# Mutating a minibinder against an HTH iclR-type domain

The starting design is a helical minibinder of 69 residues. Its target is an HTH iclR-type domain-containing protein from a Candidatus Aenigmatarchaeota archaeon.

Target sequence, possibly a single domain: MIISAKMSDPKQVIIDILKKHPEGLTLQKIAQLTNMNRLTATKYVHELIGAGIVYQRKVGVAKLCYLKERYIKLVKEEEVLEKLKKIS

Starting design: SNEERRMENEVIDYLYFLVALVAKGEISPEVGPEFVLEIRRMFLGIGYDFPRAARDVPRVLAILEREAQ

The binder's first helix supplies most of the interface, running from the target's strands around Val59 and Leu64 to the target helix bearing Tyr71 and Leu74. Binder Lys24 and Glu26 form salt bridges with target Glu77 and Arg70, respectively. The binder's second helix meets the target loops carrying Glu23 and Val61.

All structures and effects on binding are computed, so they are plausible estimates and not measurements. Each round mutates the reference, meaning the best design so far.

## Round 1: p.Ala20Phe

The mutation p.Ala20Phe scores above the starting design and becomes the reference. On the first helix, alanine only grazes target Glu78, whereas phenylalanine lies against target Leu74, Glu77, Glu78 and Leu81. The ring probably covers exposed leucines and the nonpolar stems of the glutamates.

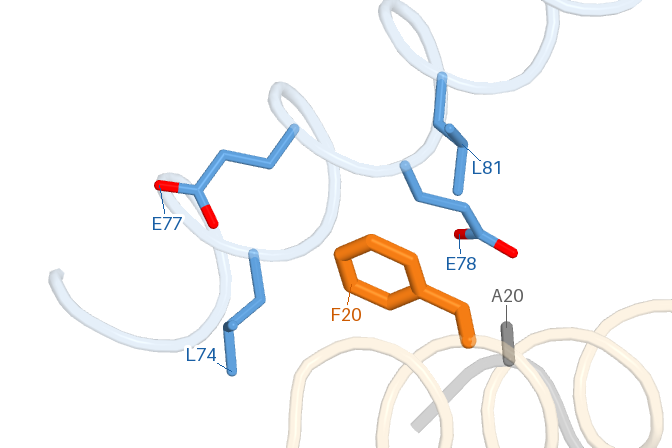
Binder p.Ala20Phe, with the old side chain gray, the new one orange, and target Leu74, Glu77, Glu78 and Leu81 blue. Each close-up shows one of several predicted models, with close polar atoms joined by dashes; the discussion ignores those that don't recur across predictions.

## Round 2: p.Glu10Pro

With p.Glu10Pro, the design comes out far behind in the prediction. Binder Glu10 rests against target Lys58 and Val59 and hydrogen-bonds to the backbone of target Gly60. The variant cannot be placed reliably, perhaps because proline both removes that bond and distorts the first helix.

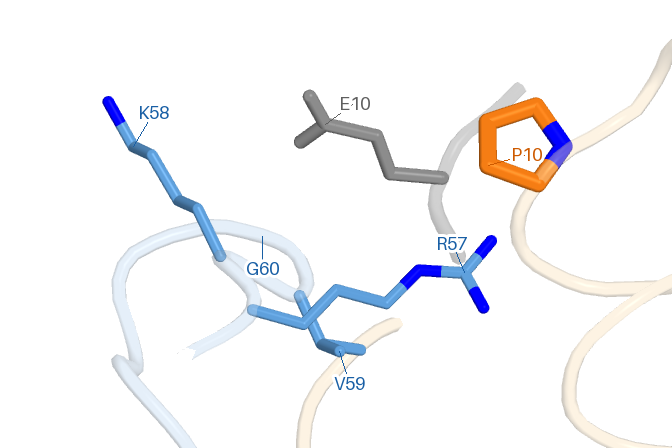
Binder p.Glu10Pro beside target Lys58, Val59 and Gly60.

## Round 3: p.Phe17Met

The p.Phe17Met variant underperforms in silico. Midway along the first helix, Phe17 contacts target Arg57, Tyr66, Tyr71 and Leu74. Methionine keeps all but Tyr66, while binder Glu26 loses target Leu74. A flat, rigid ring may fill this tyrosine-lined site better than a flexible chain.

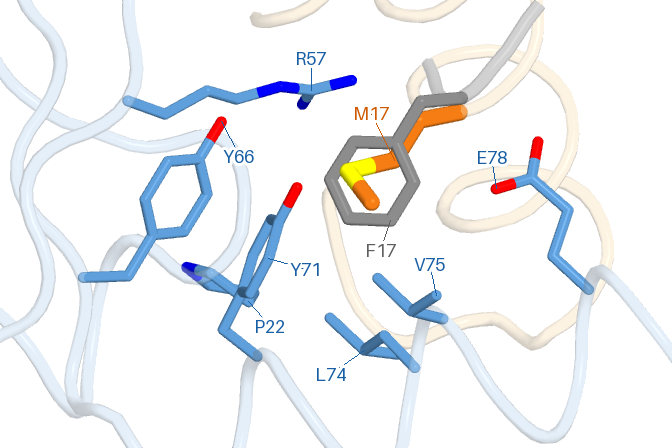
Binder p.Phe17Met among target Arg57, Tyr66, Tyr71 and Leu74.

## Round 4: p.Glu10Trp

The mutation p.Glu10Trp is predicted to be strongly deleterious. No dependable binding arrangement emerges. Tryptophan suits a helix better than proline does, so their shared problem may be the loss of glutamate's hydrogen bond to target Gly60.

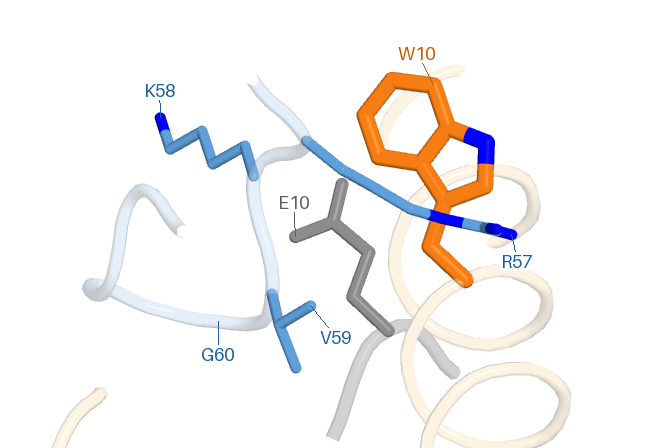
Binder p.Glu10Trp near target Lys58, Val59 and Gly60.

## Round 5: p.Phe43Val

Predicted to be neutral, p.Phe43Val is not carried forward. On the second helix, Phe43 touches target Gly60, while valine has no lasting partner. Binder Phe17 also loses target Arg57 and Tyr66, and binder Leu21 gains target Pro22. Individual contacts can evidently shift without changing the outcome.

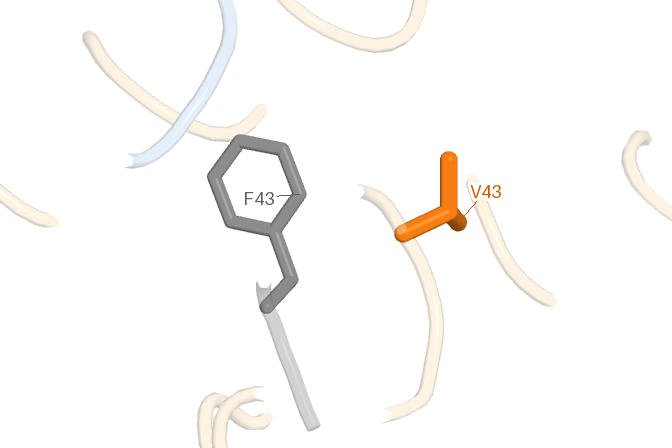
Binder p.Phe43Val, with the old binder laid onto the new pose and no target residue close enough to draw.

## Round 6: p.Phe20Thr

The p.Phe20Thr variant scores far below the reference. Threonine reaches target Glu78 but gives up Leu74, Glu77 and Leu81. Like alanine, it seems too small to cover this face of the target helix.

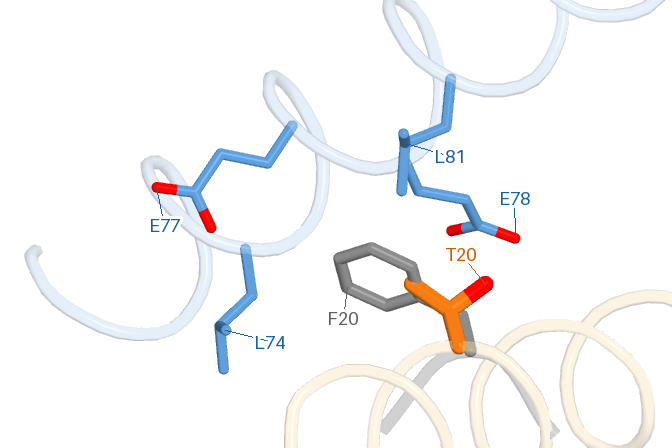
Binder p.Phe20Thr facing target Leu74, Glu77, Glu78 and Leu81.

## Round 7: p.Arg6Lys/p.Leu21Lys/p.Glu26Pro

Together, p.Arg6Lys/p.Leu21Lys/p.Glu26Pro come out far behind in the prediction. In the reference, binder Arg6 sits near the like charge of target Lys58, binder Leu21 contacts target Glu23 and Leu74, and the binder's loop residue Glu26 pairs with target Arg70. The variant's placement is uncertain. Losing a nonpolar contact and a salt bridge could both matter, but the effects cannot be separated.

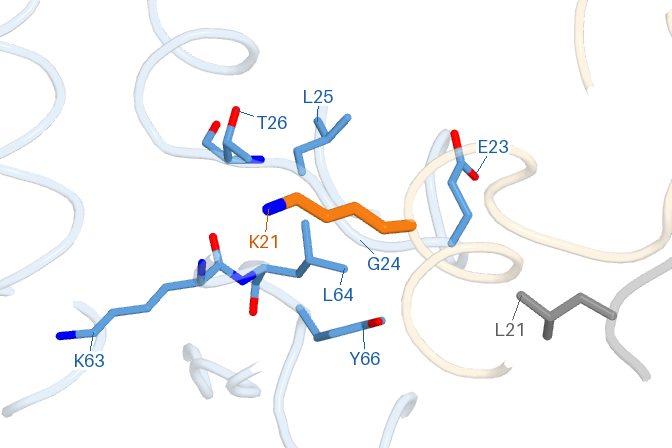
Binder p.Leu21Lys, with the variant laid onto the reference pose, showing target Glu23, Leu64 and Tyr66.

## Round 8: p.Phe17Ile/p.Glu26Arg/p.Phe43Asp

The combination p.Phe17Ile/p.Glu26Arg/p.Phe43Asp greatly underperforms in silico. It yields no trustworthy complex. It removes the rings that met target Tyr71 and Gly60, and puts a positive charge where glutamate paired with target Arg70. Repulsion and lost packing are plausible causes, though no single mutation can be blamed.

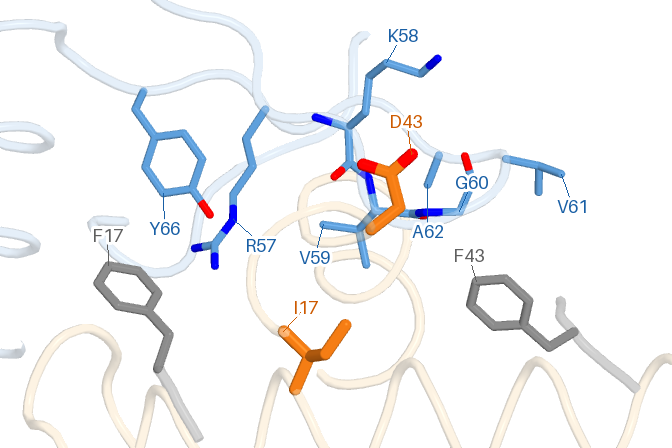
Binder p.Phe17Ile/p.Phe43Asp, with the variant laid onto the reference pose, showing target Arg57, Gly60 and Tyr66.

## Round 9: p.Leu21Asn

With p.Leu21Asn, the design is predicted to bind more weakly. Late in the first helix, asparagine keeps leucine's contact with target Leu74 but loses target Glu23. Binder Leu18 and Phe20 also lose those with target Glu23 and Leu74, respectively, suggesting that leucine supports its neighbours' packing.

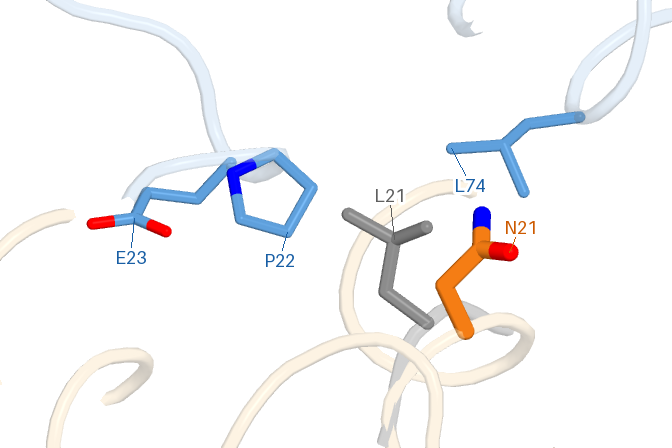
Binder p.Leu21Asn beside target Pro22, Glu23 and Leu74.

## Round 10: p.Leu21Ser

The mutation p.Leu21Ser scores far below the reference. Leucine spans target Glu23 and Leu74, whereas the serine variant has no reliable placement. Serine is polar like asparagine and shorter still, so nonpolar bulk appears to matter here.

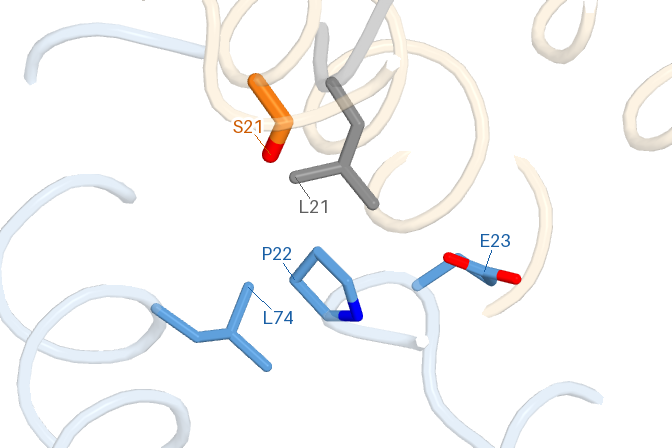
Binder p.Leu21Ser with target Pro22, Glu23 and Leu74.

## Round 11: p.Phe17Gln

The p.Phe17Gln variant is predicted to bind much more weakly. Glutamine hydrogen-bonds to target Arg57 and Glu78 and still touches Leu74, but loses target Tyr66 and Tyr71. The new bonds apparently cannot replace hydrophobic burial, which fits the milder penalty for methionine.

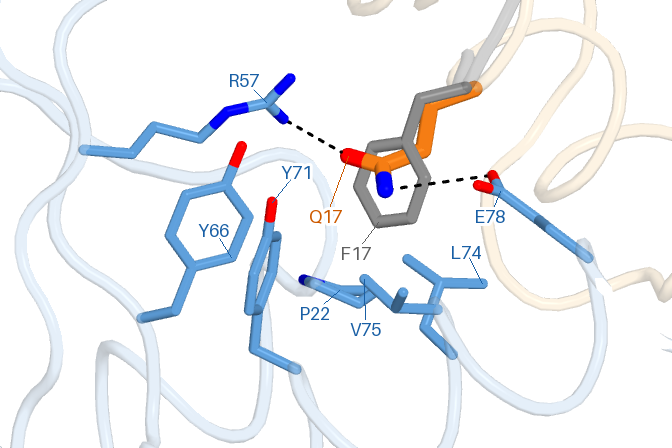
Binder p.Phe17Gln among target Arg57, Tyr66, Tyr71, Leu74 and Glu78.

## Round 12: p.Tyr14Arg/p.Phe20Trp/p.Ile27Asn

The set p.Tyr14Arg/p.Phe20Trp/p.Ile27Asn is predicted to be highly deleterious. In the reference, binder Tyr14 hydrogen-bonds to the backbone of target Glu23 and lies against target Val59 and Leu64. Binder Phe20 covers the target helix, and the binder's loop residue Ile27 meets target Pro22 and Glu23. With all these sites altered and no credible complex to inspect, the cause remains open.

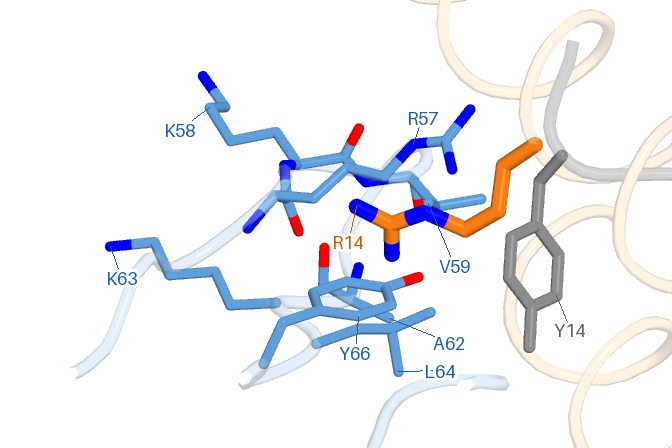
Binder p.Tyr14Arg, with the variant laid onto the reference pose, showing target Arg57, Val59 and Leu64.

## Round 13: p.Phe35Asn

The mutation p.Phe35Asn comes out far ahead in the prediction and joins p.Ala20Phe in the reference. On the second helix, phenylalanine presses against target Glu23, while asparagine only brushes target Glu23 and Gly24. Binder Leu18 loses Glu23 too. These contacts do not explain the gain, although a smaller polar residue may better suit a charged loop.

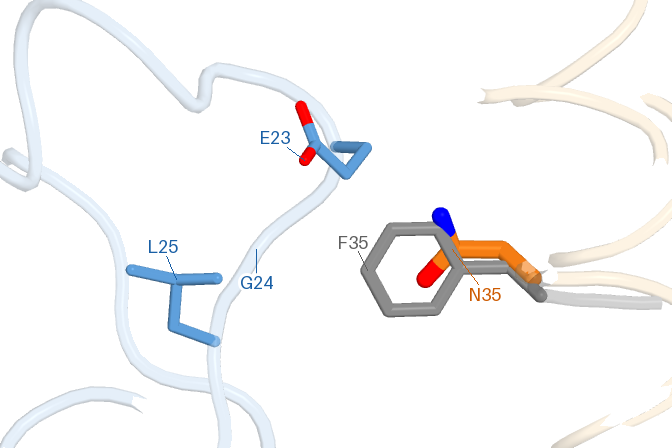
Binder p.Phe35Asn next to target Glu23, Gly24 and Leu25.

## Round 14: p.Tyr14Leu

The p.Tyr14Leu variant scores below the new reference. At this first-helix position, leucine retains target Val59 and Leu64 but loses target Arg57 and the hydrogen bond to the Glu23 backbone. Tyrosine probably helps by combining a broad ring with a hydroxyl group.

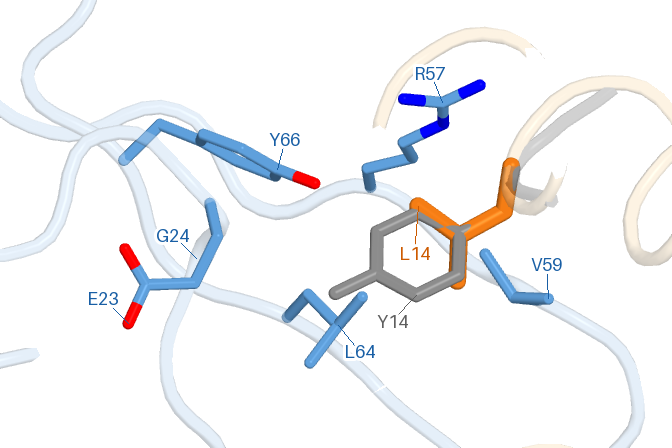
Binder p.Tyr14Leu among target Glu23, Arg57, Val59 and Leu64.

## Round 15: p.Asp13Trp

With p.Asp13Trp, the design underperforms in silico by a wide margin. On the first helix, Asp13 makes only glancing contact with target Arg57, and the variant cannot be positioned with confidence. So slight a contact explains little. Crowding or the loss of a negative charge near arginine may contribute.

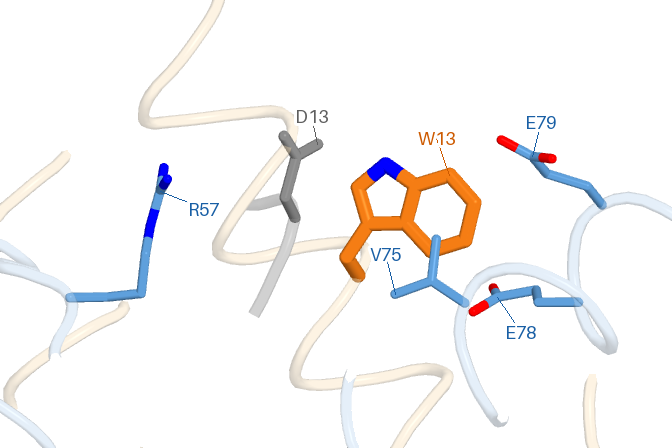
Binder p.Asp13Trp near target Arg57, Val75, Glu78 and Glu79.

## Round 16: p.Phe43Trp/p.Ile46Ala/p.Glu67Met

The combination p.Phe43Trp/p.Ile46Ala/p.Glu67Met outperforms the reference in silico and replaces it. On the second helix, Phe43 has no lasting target contact by this stage, while tryptophan skims target Val61. Alanine keeps isoleucine's contact with that same valine. Position 67, on the third helix, has no stable target partner before or after. Binder Ile39 and Tyr48 newly reach target Val59 and Val61, respectively, suggesting a closer fit that cannot be credited to any one mutation.

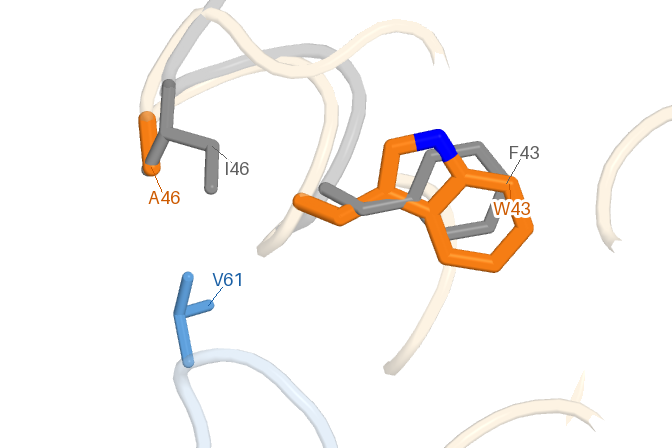
Binder p.Phe43Trp/p.Ile46Ala beside target Val61.

## The resulting design

The best design overall carries p.Ala20Phe/p.Phe35Asn/p.Phe43Trp/p.Ile46Ala/p.Glu67Met. It scores far above the start, and its interface is predicted with confidence.

Final sequence: SNEERRMENEVIDYLYFLVFLVAKGEISPEVGPENVLEIRRMWLGAGYDFPRAARDVPRVLAILERMAQ

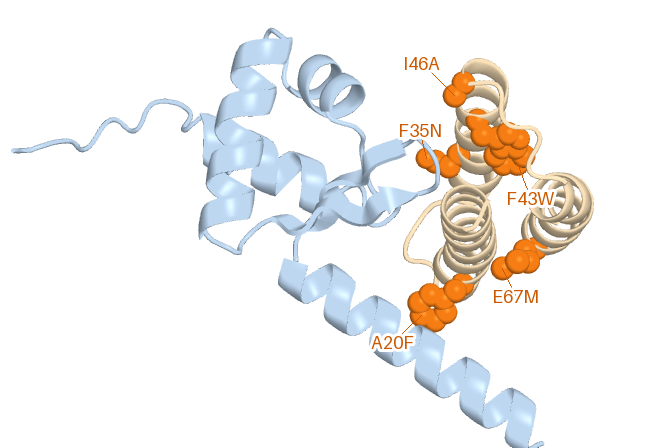
The whole final complex, with the target pale blue, the binder pale orange and side chains that differ from the start as orange spheres.

## What the target wants from a binder

The predictions favor a first helix with a large hydrophobic face: binder Tyr14 over the target's strands, Phe17 against its tyrosines, Phe20 along its helix and Leu21 beside target Leu74. Smaller or more polar replacements at these positions fall behind, even when they add hydrogen bonds.

Around this face, the predictions favor keeping binder Glu10 for its bond to the target backbone, and avoiding proline or tryptophan there and tryptophan at position 13. The salt bridges from binder Lys24 and Glu26 persist, though neither is tested alone.

On the second helix, they favor small, polar asparagine over phenylalanine at position 35, near target Glu23. More tentatively, they favor nonpolar contact with target Val59 and Val61.